# Minibinder mutations against a Sphingomonadales 4-fold beta flower domain-containing protein

The target was a 4-fold beta flower domain-containing protein from Sphingomonadales.

Target sequence: MRAYTARMADCIYTSDGQPQGFRLSGHIYALDGKPIGRVFAEKAYRLDGTYVGAVVNNMVVDKPNVSRRSMPAAPPPAPAVPPHGLASRRPVCESFPDCFDLLLDKAPDPA

Starting binder sequence: SKIYRKLRDIAKKELKKIAEDDGFSLDELFNVLLSFLNAYIYKGMDPAEVKKEMIDFFKDVEEENPEVKKSEKNIDKIMKILEKLAKVEKNQ

Predicted complex (target, then binder):
């Protein structure tokens, strides 16, 4: 388990320190390797290009005073190999609201 | 898909200098370029509209990240790359 090297620098966490996804080659993936988003200049977007939030301290958060401009959709990348052995980290005491779930397939708006 | 493979090879060679000069990740910049190429080829946006949207997108990045170089002439270079890639896709 610990013998394989997880991609430690690119893990995305919840505020309570649990791995939630990872970034690789300009995309964001769920832990199972499914592509769910894109990253550019420390901003996170859905695969369809809709702005989601900022990447701060390896979390996707709703940071104030940043442009929410979306980009056009693009074809998704191939699935990545799921990483193994991603460790939890220390919880972050204070951060902007977590909005990672807005990257997932479920629509963020209705009801 | 086929468009991704062709575009990846051409685009990464063309974008490397821009990414290094402006401090962007090459992979991230390529993925943004694919977004605008998709709008250009498949949504049929006029090249002037694509350029305007790219300028607006990168201007926001510049205003929020003072260390990023002003990219207006880099946007012109990126538009040339897009036009080149669009011709490759059209010729198949």
């Amino acid at each position: 388990m610990r013998a394989y090297t997880a991609r430690m620098a690119d893990c995305i966490y919840t505020s309570d320190g649990q791995p939630q996804g990872f970034r690789l080659s300009g995309h964001i993936y769920a832990l199972d390797g499914k592509p769910i988003g894109r990253v550019f200049a420390e901003k996170a977007y859905r695969l369809d290009g809709t702005y989601v939030g900022a990447v701060v301290n390896n979390m996707v958060v709703d940071k104030p005073n940043v442009s929410r401009r979306s980009m056009p959709a693009a074809p998704p990348p191939a699935p990545a190999v799921p990483p193994h052995g991603l460790a939890s980290r220390r919880p972050v005491c204070e951060s902007f609201p977590d909005c990672f779930d807005l990257l997932l397939d479920k629509a963020p708006d209705p009801a | 898909s086929k468009i991704y493979r062709k575009l990846r090879d051409i685009a990464k060679k063309e974008l490397k200098k821009i990414a290094e000069d402006d401090g962007f990740s090459l992979d991230e910049l390529f993925n943004v370029l694919l977004s605008f190429l998709n709008a250009y080829i498949y949504k049929g946006m006029d090249p002037a509209e694509v350029k305007k949207e790219m300028i607006d997108f990168f201007k926001d990045v510049e205003e929020e990240n003072p260390e990023v170089k002003k990219s207006e002439k880099n946007i012109d270079k990126i538009m040339k790359i897009l036009e080149k890639l669009a011709k490759v896709e059209k010729n198949q």

All structures and effects were computed, with each effect obtained by comparing predicted interfaces, and nothing was measured.

Design 1. Mutating phenylalanine 36 to methionine and lysine 70 to leucine was predicted to weaken binding greatly, so the starting binder remained the parent sequence. Phe36, in the binder's second helix, had rested against target Pro72, and methionine still reached that ring. Binder position 70 lay in a loop and had no lasting target contact with either side chain. Aromatic rings stack well on proline, so a flexible methionine may have been a poorer partner, but the contacts did not explain so large a drop, and neither mutation was tested alone.

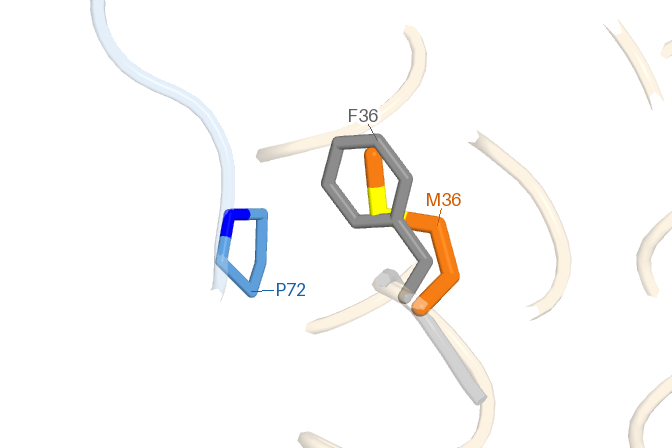
Phenylalanine 36 to methionine beside target Pro72, with the old side chain in gray, the new one in orange and target residues in blue. Each close-up shows one of several predicted models, with close polar atoms joined by dashes; some don't hold up in repeat predictions, and the text doesn't count them.

Design 2. With asparagine 31 changed to phenylalanine, leucine 34 to valine and aspartate 56 to alanine, the binder ranked about level with the parent sequence, which was retained. Asn31, in the second helix, had hydrogen bonded to target His27 and the backbone of target Ser25. Phenylalanine gave up those bonds but still lay against His27 and kept the main-chain hydrogen bond to target Arg38. Binder position 34 only grazed target Ala74 before and after, while Ala56, in the third helix, touched target Arg69 as aspartate had. The polar bonds of Asn31 therefore seemed dispensable, or were offset by ring packing.

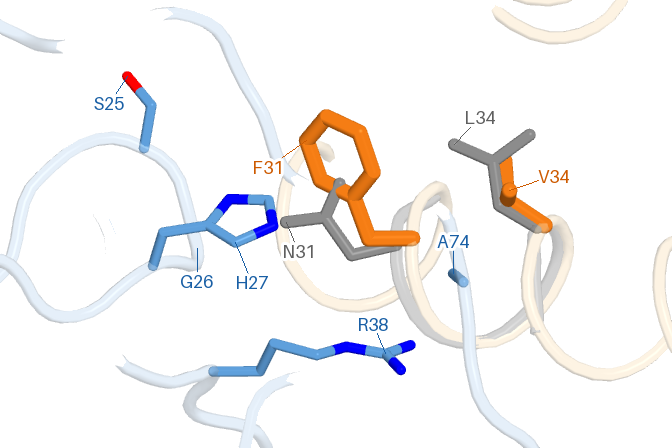
Asparagine 31 to phenylalanine and leucine 34 to valine, with target Ser25, His27, Arg38 and Ala74.

Design 3. The mutations glutamate 28 to tyrosine and glutamate 64 to lysine made the modelled interaction much weaker and were discarded. In the parent sequence, Glu28 of the second helix formed a salt bridge with target Arg23, packed against target Val39 and Phe40, and hydrogen bonded to the backbone of target Ala41. Glu64 of the third helix paired with target Lys43 and contacted the target loop at Val66 and Ser67. The variant could not be placed reliably on the target, so its contacts were unknown. Removing acids that faced basic residues was a plausible cause, though their separate effects were unresolved.

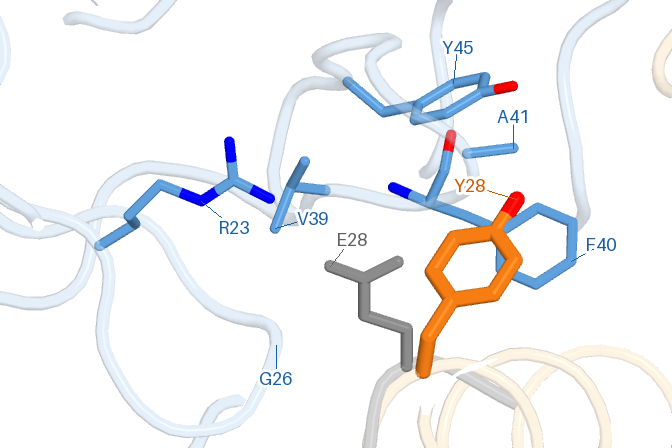
Glutamate 28 to tyrosine, with the variant laid onto the parent sequence's pose near target Arg23, Val39, Phe40 and Ala41.

Design 4. Changing glutamate 28 to aspartate and valine 32 to alanine gave a binder that scored far below the parent sequence, and it was dropped. Asp28 kept its charge and its contacts with target Phe40 and Ala41, but lost the Arg23 salt bridge and the Val39 packing. Val32, a helical turn away, had touched both Phe40 and Met71 of the target, whereas alanine reached only Phe40. Nearby contacts also shifted, with binder Asn31 trading its bond to the target backbone at Ser25 for one at Val39. Both new side chains were shorter, which suggested that reach mattered at one or both positions.

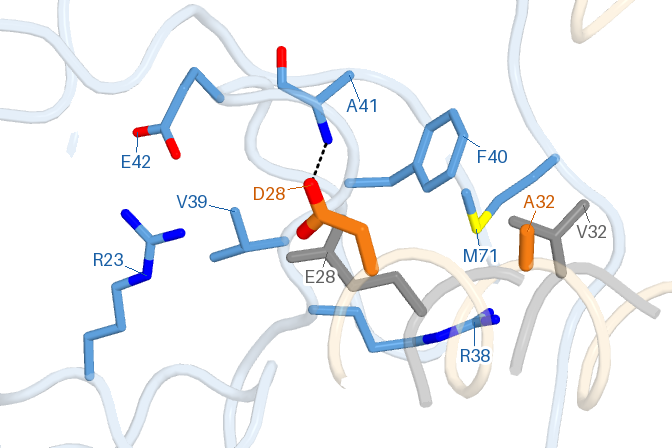
Glutamate 28 to aspartate and valine 32 to alanine, with target Arg23, Val39, Phe40, Ala41 and Met71.

Design 5. Phenylalanine 36 to tyrosine, aspartate 60 to threonine and glutamate 64 to glutamine together ranked worse, leaving the parent sequence in place. Tyr36 still lay on target Pro72. Asp60, in the third helix, had made a salt bridge with target Arg69 and a hydrogen bond with target Ser67, but threonine merely leaned on Arg69. Gln64 preserved the contacts with the target's Val66 and Ser67, and touched its Lys43 without a charge pair. Binder Glu53 picked up a salt bridge to Arg69. The lost acids may have cost more than this restored, although the added hydroxyl at position 36 could also have contributed.

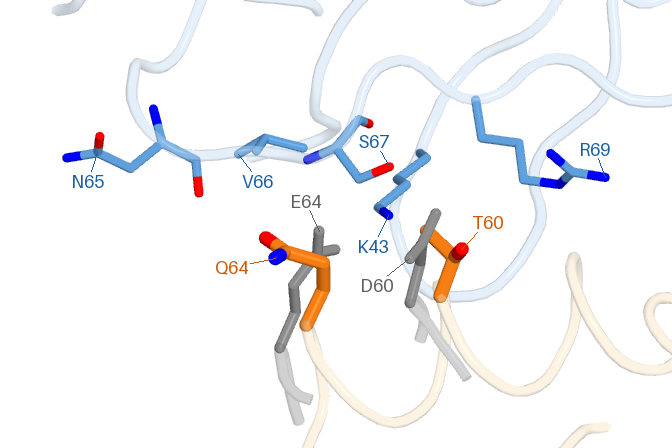
Glutamate 64 to glutamine and aspartate 60 to threonine, with target Lys43, Val66, Ser67 and Arg69.

Design 6. A binder carrying leucine 29 to arginine and serine 35 to aspartate was predicted to bind much worse and was set aside. Ser35, in the second helix, had hydrogen bonded to target Arg38 and the backbone of target Pro72, while also packing against that proline. Aspartate formed a salt bridge with Arg38 but lost Pro72. Arg29 touched target Phe40 as leucine had, bringing a charge to a hydrophobic contact, and neighbouring binder Glu28 lost its hold on target Val39 and Ala41. The new salt bridge apparently could not make up for the disturbed fit.

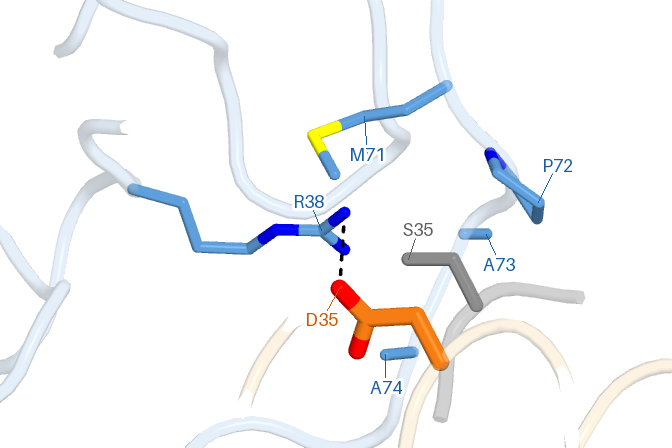
Serine 35 to aspartate, with target Arg38, Met71, Pro72 and Ala73.

Design 7. Valine 32 to serine, combined with phenylalanine 58 to leucine, was predicted to weaken binding, and the parent sequence stood. Ser32 kept contact with target Phe40 but no longer reached target Met71, like the alanine in design 4. Leu58, in the third helix, still packed against Phe40, and binder Val61 gained a contact with target Ala41. Both mutations reduced the nonpolar surface around Phe40, which probably left its ring less snugly enclosed.

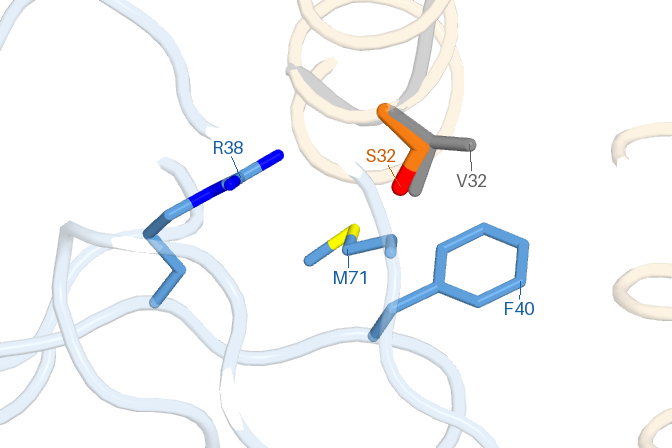
Valine 32 to serine, with target Arg38, Phe40 and Met71.

Design 8. After aspartate 56 was mutated to asparagine and glutamate 64 to lysine, the modelled interaction was essentially unchanged, and neither mutation was kept. Asn56 touched target Arg69 as before, and binder Asp60 added packing against the same arginine. Lys64 had no steady partner, so the contacts with target Lys43, Val66 and Ser67 were gone from that position. Glu64 thus appeared replaceable, which pointed to the tyrosine at position 28 as the likelier problem in design 3.

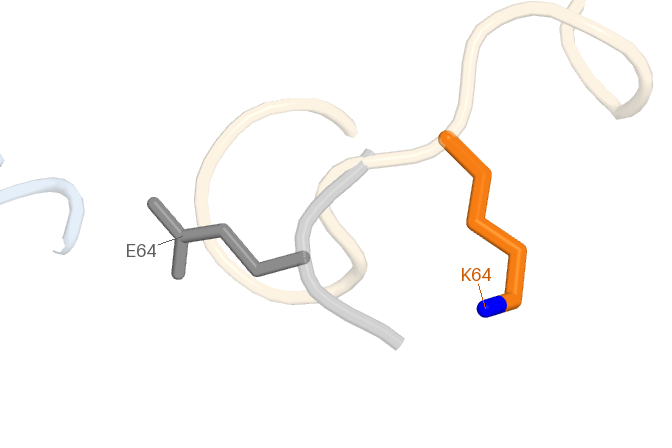
Glutamate 64 to lysine, with the old binder laid onto the new pose and no target residue near enough to be drawn.

Design 9. The pair serine 25 to aspartate and leucine 26 to valine scored on a par with the parent sequence and was not adopted. These binder residues sat where a loop ran into the second helix. Neither engaged the target consistently before or after mutation, which fitted the lack of an effect.

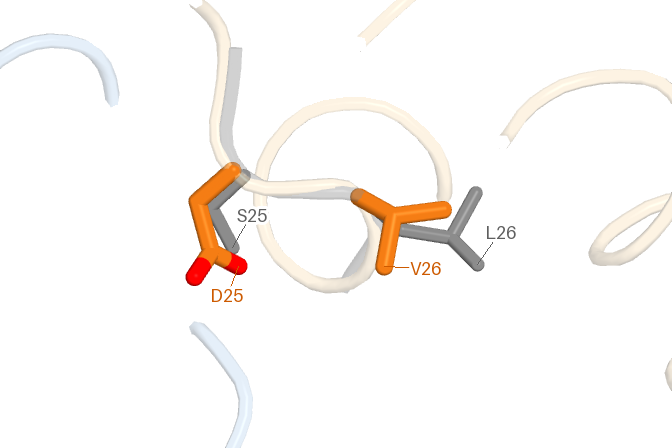
Serine 25 to aspartate and leucine 26 to valine, with no target residue close enough to be shown.

Design 10. Mutating glutamate 28 to asparagine, asparagine 31 to serine and glutamate 64 to proline ranked far worse, and the parent sequence was kept. No dependable binding mode was predicted. Asparagine had no charge to offer target Arg23, serine was shorter than the residue that had bonded to target Ser25 and His27, and proline could have distorted the binder's third helix. Positions 31 and 64 had each tolerated another mutation, so suspicion again fell on the loss of Glu28, without this design isolating it.

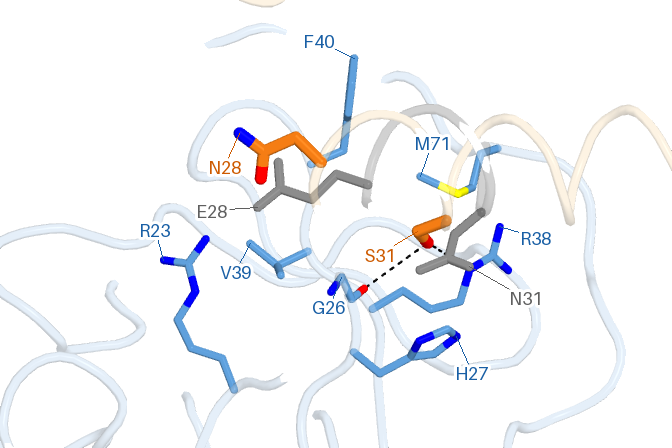
Glutamate 28 to asparagine and asparagine 31 to serine, with target Arg23, His27, Arg38, Val39 and Phe40.

Design 11. With serine 35 to tryptophan, aspartate 56 to glutamate and phenylalanine 57 to tyrosine, the modelled interaction became far weaker, and the mutations were abandoned. The variant's position on the target was too uncertain to assign contacts. Tryptophan may have been too bulky for the space serine occupied between target Arg38 and Pro72. Phe57, in the third helix, had nestled among the target's Phe40, Tyr45, Arg69 and Met71, where an extra hydroxyl might also have fitted poorly. Glu56 preserved the charge beside Arg69 and seemed the mildest change.

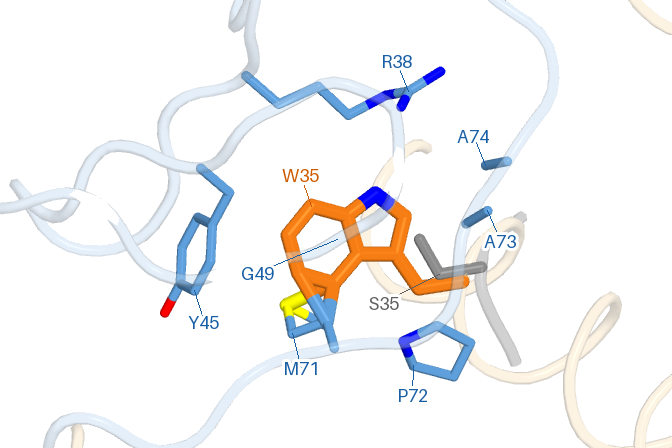
Serine 35 to tryptophan, with target Arg38, Tyr45, Met71 and Pro72.

Design 12. The combination of serine 35 to glutamate and glutamate 64 to phenylalanine scored far below the parent sequence and went no further. It too lacked a trustworthy placement on the target. Glutamate could in principle have paired with target Arg38, but was much longer than the serine tucked against target Pro72. Phenylalanine removed the charge facing target Lys43. Since design 8 had lost that charge harmlessly, crowding at binder position 35 seemed the more likely explanation.

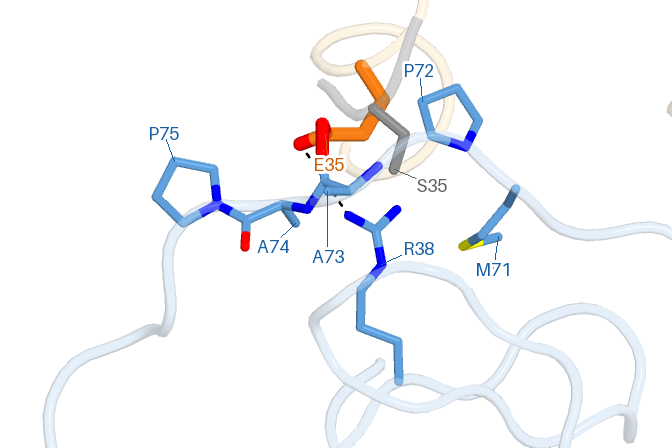
Serine 35 to glutamate, with target Arg38 and the loop from Met71 to Pro75.

Design 13. Leucine 29 to isoleucine, serine 35 to methionine and asparagine 38 to isoleucine were together predicted to weaken binding sharply, so the parent sequence stayed. The prediction did not settle on a reliable complex. Binder Asn38, in the second helix, had hydrogen bonded to the backbone of target Ala73, which an isoleucine side chain could not do. Ile29 altered the shape presented to target Phe40. Met35 again put a larger residue beside target Pro72, consistent with a tight space there, although any of the mutations could have contributed.

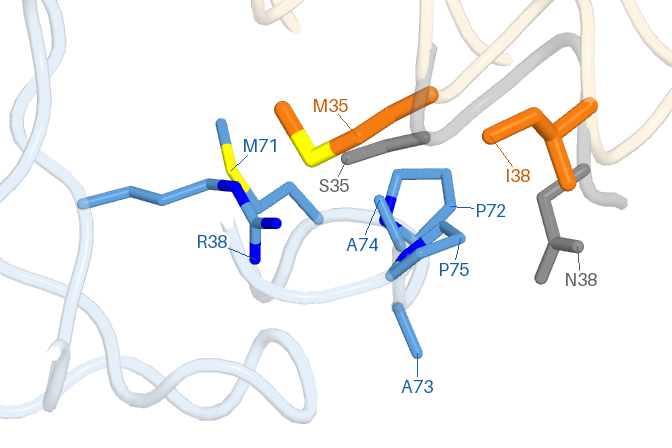
Serine 35 to methionine and asparagine 38 to isoleucine, with target Arg38, Pro72, Ala73 and Ala74.

Design 14. A binder with tyrosine 4 mutated to arginine and glutamate 64 to aspartate was predicted to bind better and became the parent sequence. Position 4, in the first helix, had no regular target contact in either form. Asp64 kept the salt bridge to target Lys43, the packing on target Val66 and the hydrogen bond to the backbone of target Ser67. It also packed against Lys43, though no longer against Ser67. Elsewhere, binder Asp60 packed against target Arg69, binder Val61 reached Lys43, and binder Asn65 bonded to the backbone of target Ala41. The shorter acid may have let the third helix sit closer, but an indirect effect of Arg4 could not be excluded.

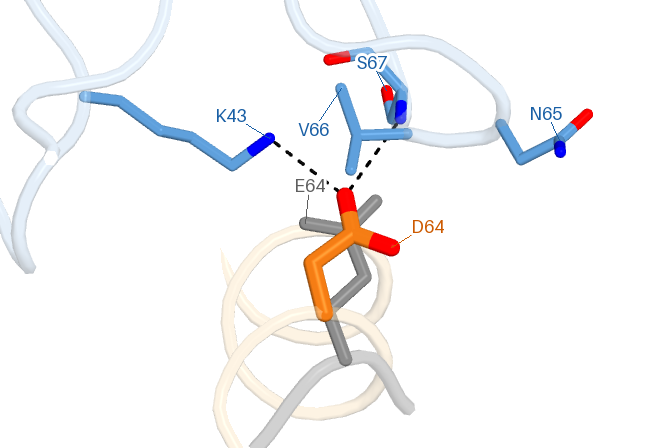
Glutamate 64 to aspartate, with target Lys43, Asn65, Val66 and Ser67.

Design 15. Arginine 8 to tyrosine, valine 32 to leucine and valine 61 to isoleucine made the modelled interaction stronger, and all three were carried into the new parent sequence. Position 8, in the first helix, stayed clear of the target. Leu32 packed against target Phe40 and Met71 as valine had, while Ile61, in the third helix, added target Ala41 to its contacts with Phe40 and Lys43. Binder Asn65 lost its bond to Ala41, and binder Asp56 eased away from target Arg69. Slightly larger hydrophobic side chains probably filled the space around Phe40 better, mirroring designs 4 and 7, though no single mutation could be credited.

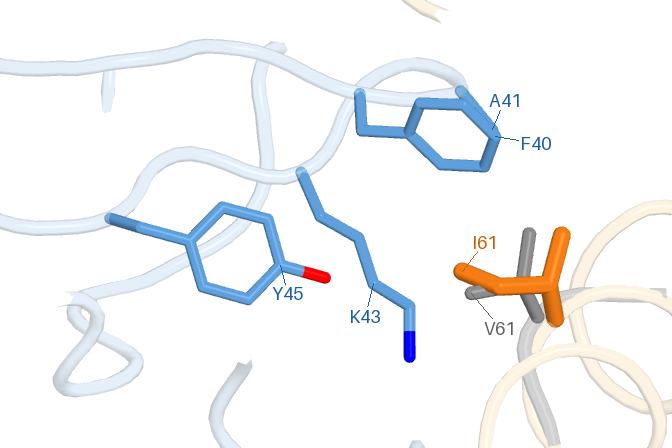
Valine 61 to isoleucine, with target Phe40, Ala41, Lys43 and Tyr45.

Design 16. Mutating serine 35 to glycine and aspartate 56 to glutamate ranked about the same as the updated parent sequence, which was retained. Glycine gave up the hydrogen bonds to target Arg38 and Pro72 and only brushed that surface. Binder Asn31 lost its main-chain bond to Arg38, and binder Ala39 lost contact with Pro72. Glu56 formed a salt bridge with target Arg69, which aspartate had hardly reached. Either the gain balanced the losses, or neither mattered much.

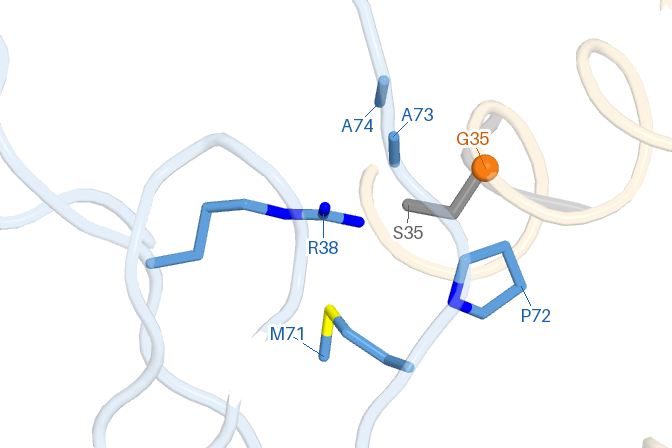
Serine 35 to glycine, with target Arg38, Pro72, Ala73 and Ala74.

Design 17. Lysine 16 to glutamate, paired with serine 35 to glycine, left predicted binding much as it was, and the parent sequence did not change. Position 16, in the first helix, made no stable target contact either way. The losses around Gly35 recurred, while binder Asn31 gained a hydrogen bond to target His27. Glycine was tolerated here without the Glu56 salt bridge, suggesting that small size mattered more at position 35 than serine's hydrogen bonds.

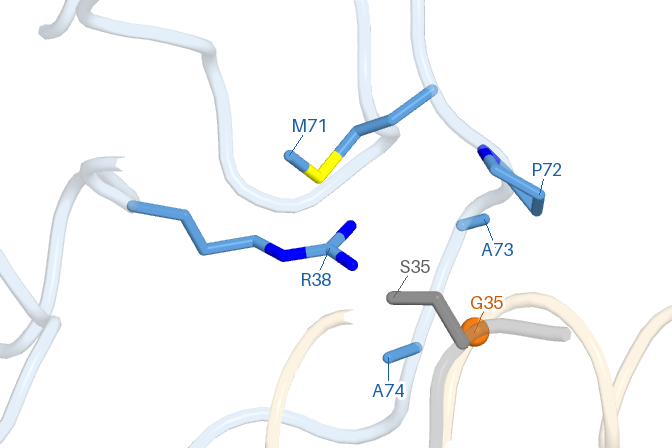
Serine 35 to glycine, with target Arg38 and the loop from Met71 to Ala74.

Design 18. Lysine 16 to glutamate, serine 35 to glycine and alanine 39 to leucine scored level with the parent sequence and were not taken forward. Glu16 again had no steady target contact, and Gly35 only skimmed the surface. Leu39, in the second helix, packed against target Pro72, a contact that alanine had lost in the other glycine designs. Binder Asn31 kept its main-chain bond to target Arg38 and bonded to target His27. Position 39 thus had room for leucine alongside Gly35, but the restored packing brought no evident benefit.

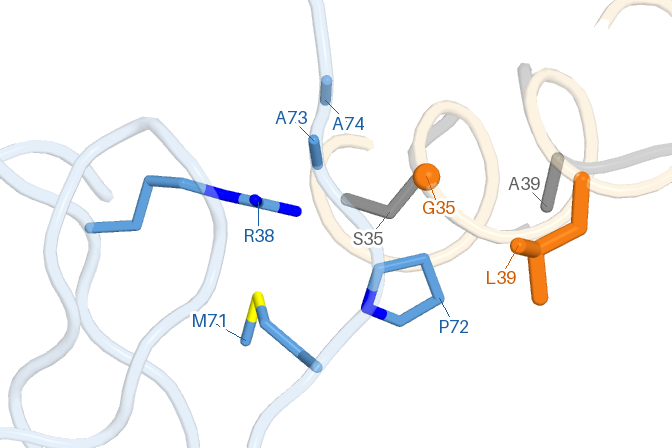
Serine 35 to glycine and alanine 39 to leucine, with target Arg38, Met71, Pro72 and Ala73.

Design 15 was the best overall and ranked far better than the starting binder, with a confidently predicted interface. It carried tyrosine 4 to arginine, arginine 8 to tyrosine, valine 32 to leucine, valine 61 to isoleucine and glutamate 64 to aspartate.

Final binder sequence: SKIRRKLYDIAKKELKKIAEDDGFSLDELFNLLLSFLNAYIYKGMDPAEVKKEMIDFFKDIEEDNPEVKKSEKNIDKIMKILEKLAKVEKNQ

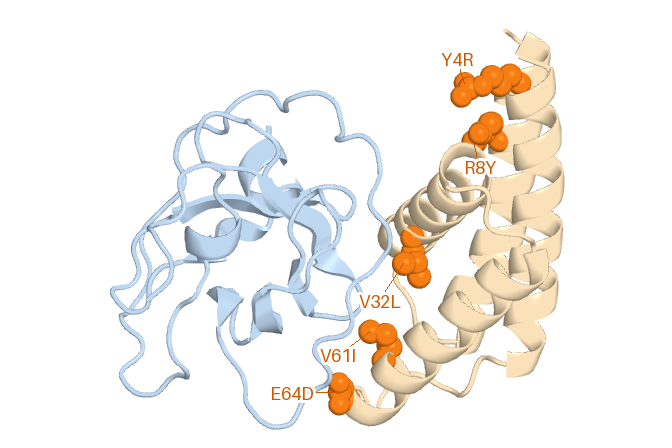
The whole final complex, with the target in pale blue, the binder in pale orange and the side chains that differ from the start as orange spheres.

The predictions favored a binder that enclosed target Phe40 with hydrophobic side chains, here Phe24, Leu29, Leu32, Phe57, Phe58 and Ile61. Around this core they favored acids facing the target's basic residues: Glu28 at Arg23, Asp60 at Arg69 and Asp64 at Lys43. Every design that replaced Glu28 ranked far worse, whereas position 64 was more forgiving. Against the target's Pro72 and Ala73, the preferred arrangement was serine or glycine at binder position 35, phenylalanine at 36 and a hydrogen-bonding asparagine at 38, while positions 31 and 56 allowed variation. Since mutations always came in groups, these preferences were inferences. The predictions argued against shortening or neutralizing Glu28, shrinking position 32, placing a charge at 29, or putting anything larger than serine at 35.